Editing an antibody Fv against a bacterial OmpA-like domain-containing protein

Target sequence: MRWFSKTDLGSTFAKDCHVLLYGVFFDFNKATLKPESDSVLDKVAAMLKTDASIKAEVEGHTDNVGGDDYNLKLSDTRAASVRNWLVQHGIDAARLTSKGYGKSRPVADNGTDAGRARNRRVKLAKLSCKP

Starting Fv, numbered sequentially along each chain: VH: EVQLVESGGGLVKPGGSLKLSCAASGFTLNTYFMSWVRQTPEKRLEWVAMIFHYGSSKYYPDSVKGRFTISRDNAKNTLYLQMSSLRSEDTAMYYCARSTVEIPFDYWGQGTLVTVSS VL: DIQMTQSPASQSASLGESVTITCLASQTVSSMLAWYQQKPGKSPQLLIYAASKLMDGVPSRFSGSGSGTKFSFKISSLQAEDFVSYYCQQDYSFPYTFGGGTKLEIK

Predicted structure:
């Protein structure tokens, strides 16, 4: 089940300089985007088109299951898939980078199914963001 | 058809530098992890560098860290290895190779020979 | 670093026989182990990945098994073209490391 924020995607990104992309889905151990991801990715593309000056990094993250280097490669490939989707849907390639972080940055308890599900995430981060 | 073609090898003195190139065709370089793997005269294989899809991460074994730099030019579909402070133990056939998350080095180039000798 | 100990270093055999090559890892590599064939004067060719999965076009006489630290590679019914060199490689953890190789020679 996707968690729905009361905060608009664009306003969260503007305020925090990053946003979790709830609704980006992959099959187990795959980097191919599931079509259910189109809804959130259309919104991300629209947000980036509204302000052409934004440069951003797509970040991939995993839970703690599997080896460190495997998770680095998987998360990096997943981040690249999201970046490539955005480029194919009208975002200038020069505005986007991507990077996998593997399991190094948990946001929830890896000891539970629910926590691991929250750690398996894609994040969009504004480059050169200042508080 | 997938092709990887290495070039830039040659004879160099210890302490010298060389830059190797690997031209890719038949596929888009940025959809793969790219590596350099070398084979010594004793036929031992040694992985020496990997670069991630958009250059976000680069990895090296301790034997070459600080002396070798892997890079890619996606516009030219070309992989590079800048080698400096070369030693006699760096003498080897240097191959470029591609991989994915699931499949390790599924395609290798033909290799380019580097000889480090006085 | 994960050390890969490959044995034997060389093996003599006759056409039609079967041979087994072993690779031992100094610590677990899960199932992330590959086997390569190298013909003289050529670059290595991937035959098997994930310990047991054959690459497309690889004859069924080649097989792999194992997990954790011990892995086996078997060639059944040896053909003349099989008398070349073989290498294992772990892709579980950086730095990626190879076994020392096995040269298979016709008797």
């Amino acid at each position: 089940m996707r968690w729905f924020s009361k905060t608009d995607l664009g306003s969260t990104f503007a305020k925090d300089c990053h946003v979790l992309l709830y609704g980006v889905f992959f099959d187990f151990n795959k980097a191919t985007l599931k079509p259910e991801s189109d809804s959130v990715l259309d919104k991300v593309a629209a947000m980036l088109k509204t302000d052409a000056s934004i440069k951003a990094e797509v970040e991939g993250h995993t839970d703690n299951v599997g080896g460190d280097d495997y998770n680095l490669k998987l998360s990096d490939t997943r981040a690249a898939s999201v970046r490539n989707w955005l480029v194919q849907h009208g975002i200038d390639a020069a505005r986007l980078t991507s990077k996998g972080y593997g399991k190094s940055r948990p946001v929830a308890d890896n000891g539970t199914d629910a926590g691991r599900a929250r750690n398996r995430r894609v994040k969009l981060a504004k480059l050169s963001c200042k508080p | 058809e997938v092709q990887l073609v290495e070039s830039g090898g040659g004879l160099v003195k210890p302490g010298g530098s060389l830059k190797l190139s690997c031209a890719a065709s038949g596929f888009t370089l940025n959809t793969y992890f790219m590596s350099w793997v070398r084979q010594t005269p004793e036929k031992r294989l040694e992985w020496v560098a990997m670069i991630f899809h958009y250059g976000s991460s680069k990895y090296y074994p301790d034997s070459v860290k600080g002396r070798f730099t892997i890079s890619r030019d996606n516009a030219k579909n070309t992989l590079y290895l800048q080698m400096s402070s070369l030693r006699s133990e760096d003498t080897a056939m240097y191959y470029c190779a591609r991989s994915t998350v699931e499949i390790p080095f599924d395609y290798w180039g033909q290799g380019t020979l580097v000889t480090v000798s006085s | 670093d994960i050390q890969m100990t490959q044995s034997p270093a060389s093996q003599s055999a006759s056409l039609g026989e079967s041979v087994t090559i072993t690779c031992l890892a100094s610590q677990t590599v899960s199932s992330m182990l590959a086997w390569y064939q190298q013909k003289p004067g050529k670059s290595p060719q991937l035959l098997i990945y994930a310990a047991s999965k054959l690459m497309d076009g690889v004859p069924s006489r080649f097989s792999g098994s194992g997990s954790g630290t011990k892995f086996s590679f078997k060639i059944s019914s040896l053909q003349a073209e099989d008398f070349v060199s073989y290498y294992c490689q772990q892709d579980y953890s950086f730095p990626y490391t190879f076994g020392g190789g096995t040269k298979l020679e016709i008797k």

All structures and binding outcomes described here were computed, not measured.

The first trial, heavy-chain E102L + light-chain Y96W, lowered computed binding. Heavy-chain E102, in CDR-H3, had grazed the target's loop residues N29 and K30, while light-chain Y96, in CDR-L3, had hydrogen-bonded to the target's K73. The edits removed a negative charge and a hydroxyl near those lysines, but the variant could not be placed reliably, and either edit could have been responsible.

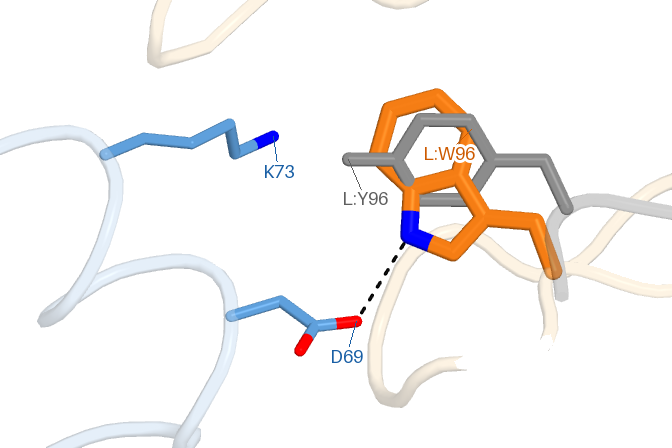
Light-chain Y96W is shown with target D69 and K73, with the old side chain gray, the new one orange and target residues blue. Each close-up shows one of several predicted models, with close polar atoms joined by dashes; the text follows the consensus of the predictions, so the two can differ.

Light-chain Y96Q alone left computed binding about level. The glutamine traded the hydrogen bond to target K73 for one to D69, on the same helix. Light-chain F94 lost its backbone bond to D69, while heavy-chain M50 and Y59 and light-chain Y92 picked up packing contacts. These shifts apparently balanced out, and the starting design remained the current lead.

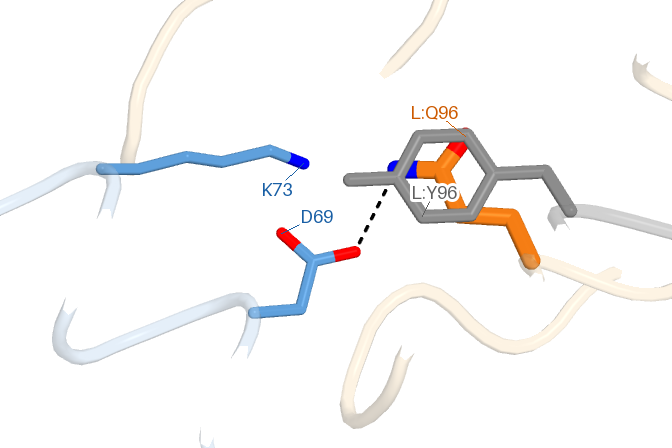
Light-chain Y96Q is shown with target D69 and K73.

Heavy-chain F52M, in CDR-H2, also made little difference to computed binding. Methionine lay against target L72, K73 and D76 just as phenylalanine had, and heavy-chain Y59 gained contact with L72. A flexible nonpolar side chain could seemingly cover this stretch of helix as well as a ring, but the edit was not kept.

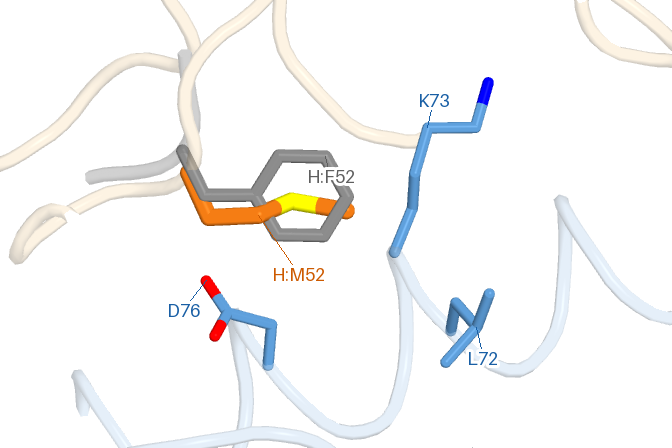
Heavy-chain F52M appears beside target L72, K73 and D76.

With heavy-chain F33Y + light-chain F94N, computed binding fell sharply. Heavy-chain F33, in CDR-H1, had rested against target K73, and light-chain F94 had contacted D69 through both packing and a backbone hydrogen bond. Both sites became more polar, and no dependable complex emerged. This trial alone could not separate the two effects.

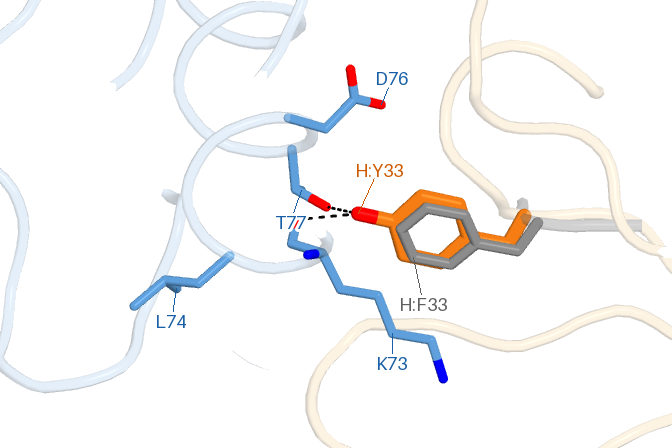
Heavy-chain F33Y is drawn with target K73, L74, D76 and T77.

Light-chain S30D left computed binding essentially unchanged. Neither serine nor aspartate at this CDR-L1 position made lasting contact with the target, so the added charge presumably had no partner. It was not carried forward.

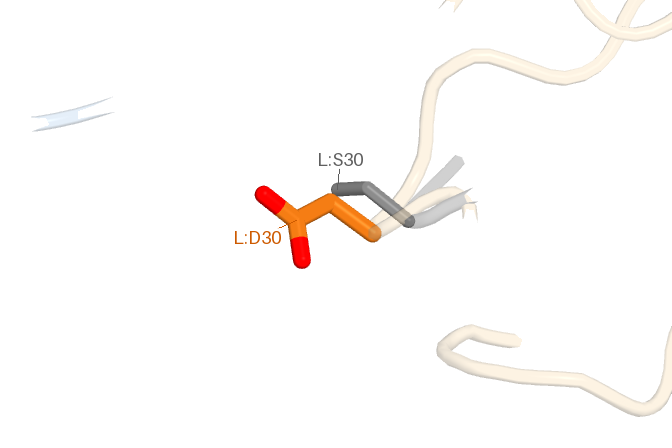
Light-chain S30D is shown, with no target residue close enough to draw.

Heavy-chain F33V + S56T sent computed binding far down. Valine removed the ring that had met target K73. Threonine added a methyl group to a CDR-H2 serine that had hydrogen-bonded to target D76 and nestled against K99 on the adjacent strand. Lost packing or new crowding could each be the cause, but the variant's position was too uncertain to tell.

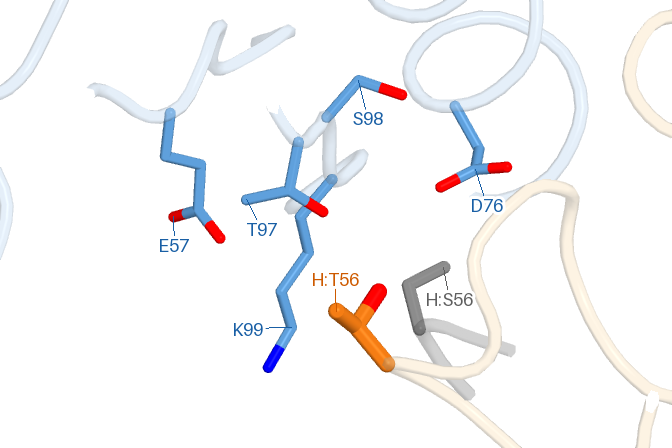
Heavy-chain S56T is drawn near target D76, T97, S98 and K99.

Heavy-chain F52R produced a large drop in computed binding and left no reliable bound structure. Arginine might in principle have paired with target D76, but it also brought a positive charge to a surface shared with L72 and K73. Since methionine had been tolerated, this position probably needed nonpolar bulk more than aromaticity.

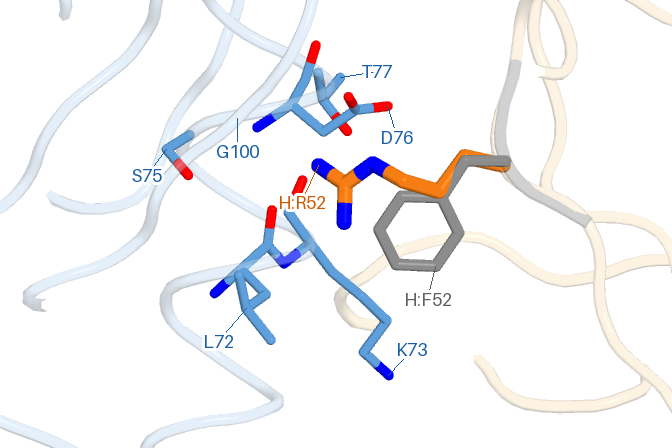
Heavy-chain F52R, laid onto the earlier design's pose, is shown with target L72, K73, D76 and T77.

For heavy-chain F33Y on its own, computed binding went down steeply. The only addition was a hydroxyl on the ring that had lain against target K73, yet the complex could no longer be modelled with confidence. That group may have lacked room or been costly to bury. This edit was therefore sufficient to account for the earlier drop with light-chain F94N.

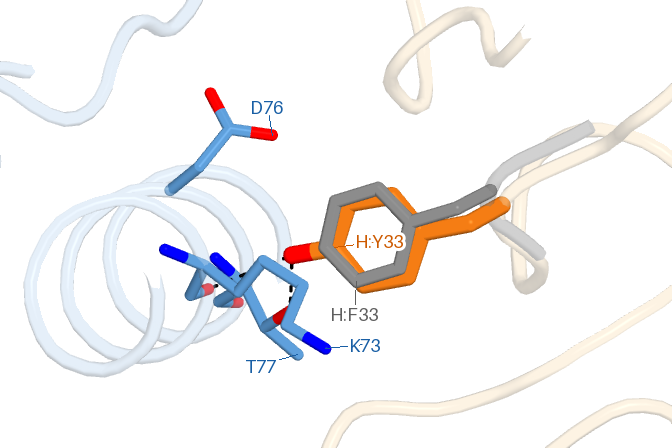
Heavy-chain F33Y appears with target K73, D76 and T77.

Heavy-chain F33H likewise cut computed binding severely, with no settled placement on the target. Histidine kept a flat ring, but a smaller and more polar one. Taken with tyrosine, it suggested that the contact with target K73, likely along the lysine's hydrocarbon stem, depended on both the shape and the nonpolar character of phenylalanine.

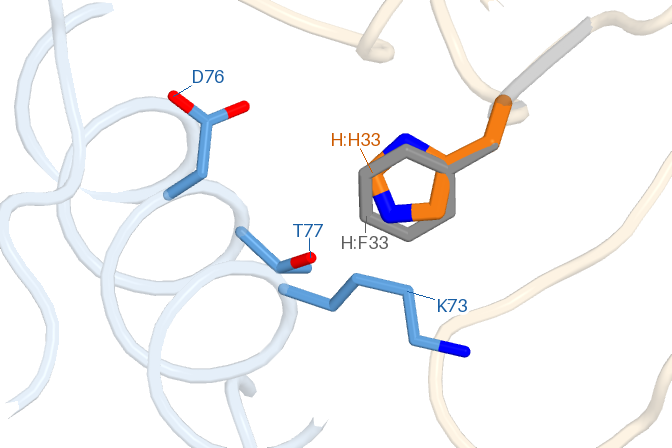
Heavy-chain F33H, placed on the earlier design's pose, is drawn with target K73, D76 and T77.

Light-chain F94T raised computed binding. Threonine only brushed target D69, giving up the packing and backbone bond that phenylalanine had made. However, light-chain Y96 now leaned against D69 and hydrogen-bonded to it while keeping its bond to K73, and heavy-chain M50 gained contact with K73. Removing a bulky ring beside the aspartate plausibly let these neighbors settle closer. This design became the current lead.

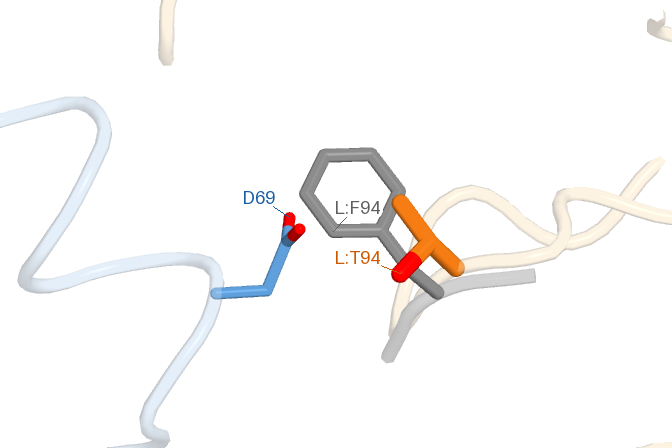
Light-chain F94T is shown beside target D69.

On that background, light-chain Y96N brought computed binding down a long way. Tyrosine had bonded to both target D69 and K73, whereas the short asparagine made only glancing contact with them. Light-chain Y92 and T94 formed new hydrogen bonds to D69, but heavy-chain Y54 lost its hold on target R83 at the other end of the helix. Reach probably mattered here, since the longer glutamine had still managed a hydrogen bond, albeit in the starting design.

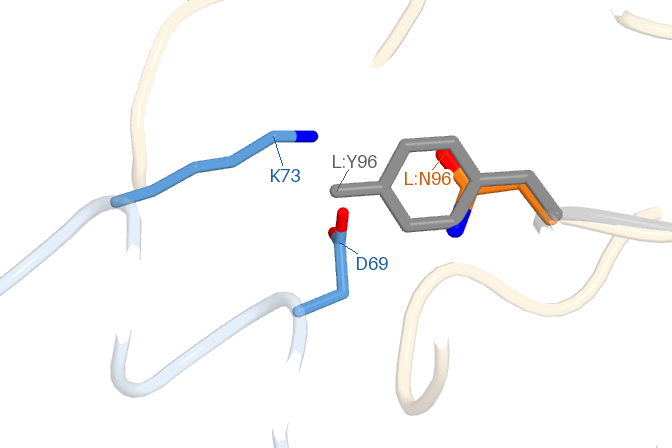
Light-chain Y96N is drawn with target D69 and K73, with the old binder laid onto the new pose.

Heavy-chain F33Y, now made in the current lead, again caused a large fall in computed binding. In place of phenylalanine's contact with target K73 there was once more no trustworthy complex. The rearrangement around CDR-L3 had evidently not made the hydroxyl acceptable.

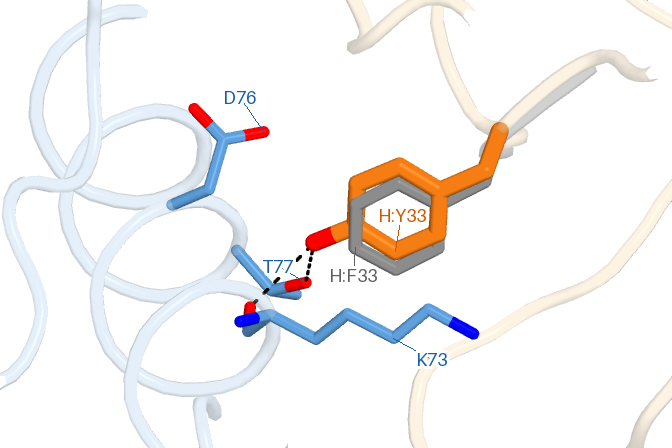
Heavy-chain F33Y is seen alongside target K73, D76 and T77.

Computed binding held roughly steady with heavy-chain T31Q. The CDR-H1 threonine had only skimmed target N84, and glutamine found no consistent partner. Little was lost or gained at this edge of the interface, and the current lead stayed as it was.

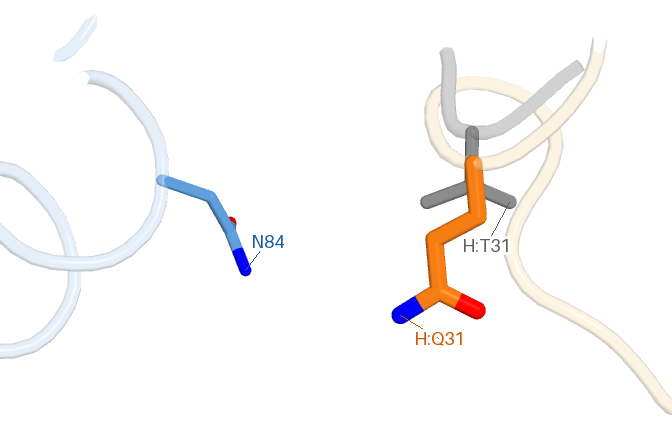
Heavy-chain T31Q is shown near target N84.

Heavy-chain S57Y moved computed binding up. The CDR-H2 serine had scarcely reached target K99. Tyrosine stretched across to lie against both L72 on the helix and K99 on the strand, and it hydrogen-bonded to the backbone of G100. A large ring with a polar tip seemed well matched to this junction, which offered hydrocarbon surface next to an accessible backbone. The edit joined light-chain F94T in the current lead.

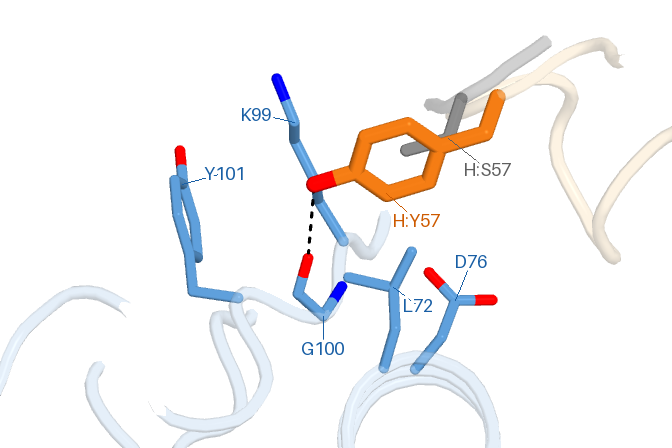
Heavy-chain S57Y is drawn with target L72, D76, K99, G100 and Y101.

After heavy-chain F33R + Y54M, computed binding dropped heavily. Arginine put a positive charge where phenylalanine had met target K73. Methionine replaced a CDR-H2 tyrosine that had covered target A80 and R83 and hydrogen-bonded to R83 and N84. The variant had no well-defined binding position. Earlier results made heavy-chain position 33 the likelier cause, but the methionine's effect remained unknown.

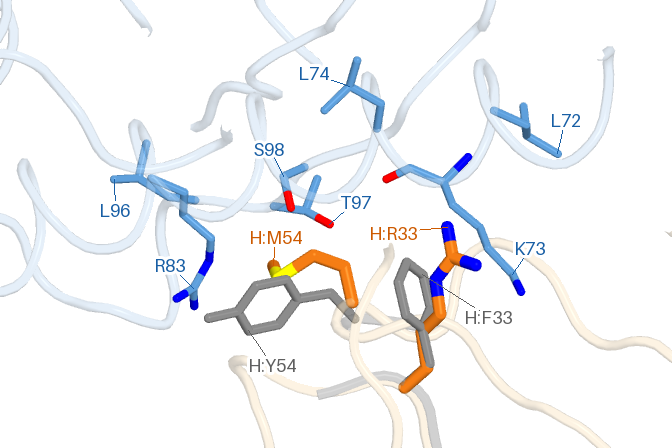
Heavy-chain F33R + Y54M, laid onto the earlier design's pose, is shown with target residues including K73, L74 and R83.

With heavy-chain T31Q + Y54F, computed binding went up. Phenylalanine kept the packing against target A80 and R83 but gave up tyrosine's hydrogen bonds to R83 and N84. Heavy-chain N30 gained a bond to N84, while Q31 touched that residue only lightly, as threonine had. The ring thus appeared to matter more than its hydroxyl. T31Q had been neutral in an earlier lead, which pointed toward Y54F, but Y54F was never tried alone and the two may have acted together. Both were kept.

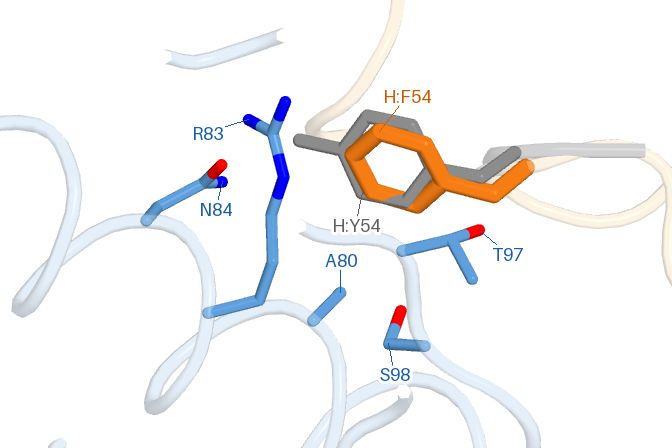
Heavy-chain Y54F appears with target A80, R83, N84, T97 and S98.

That design was the best of the run, carrying heavy-chain T31Q + Y54F + S57Y and light-chain F94T. Its computed binding was far above the start, and its interface was predicted with confidence.

Final Fv: VH: EVQLVESGGGLVKPGGSLKLSCAASGFTLNQYFMSWVRQTPEKRLEWVAMIFHFGSYKYYPDSVKGRFTISRDNAKNTLYLQMSSLRSEDTAMYYCARSTVEIPFDYWGQGTLVTVSS VL: DIQMTQSPASQSASLGESVTITCLASQTVSSMLAWYQQKPGKSPQLLIYAASKLMDGVPSRFSGSGSGTKFSFKISSLQAEDFVSYYCQQDYSTPYTFGGGTKLEIK

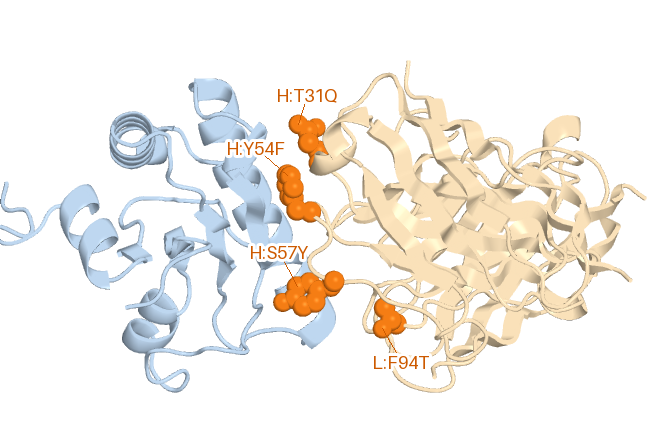
The whole final complex is shown with the target pale blue, the binder pale orange and the side chains that differ from the start as orange spheres.

The predictions favored a binder that followed the target's helix from D69 to N84 and surrounded K73 with nonpolar side chains: heavy-chain F33, M50, F52 and V101. Heavy-chain position 33 was best left as phenylalanine, while position 52 accepted phenylalanine or methionine. Near target D69, the preferred combination was a small threonine at light-chain position 94 and a tyrosine at 96 that could bond to both D69 and K73. Tyrosine at heavy-chain position 57 linked the helix to the neighboring strand, and phenylalanine at 54, alongside Q31, covered target A80 and R83.

Polar contacts completed the modelled interface, with heavy-chain S56, H53 and N30 bonding to target D76, T77 and N84 respectively, and heavy-chain E102 forming a salt bridge with target K30, although none was tested by a single edit. The predictions argued against polar rings at heavy-chain position 33, arginine at 52, and shortening light-chain Y96 to asparagine. Lone edits at the periphery that made no new contact brought no computed benefit.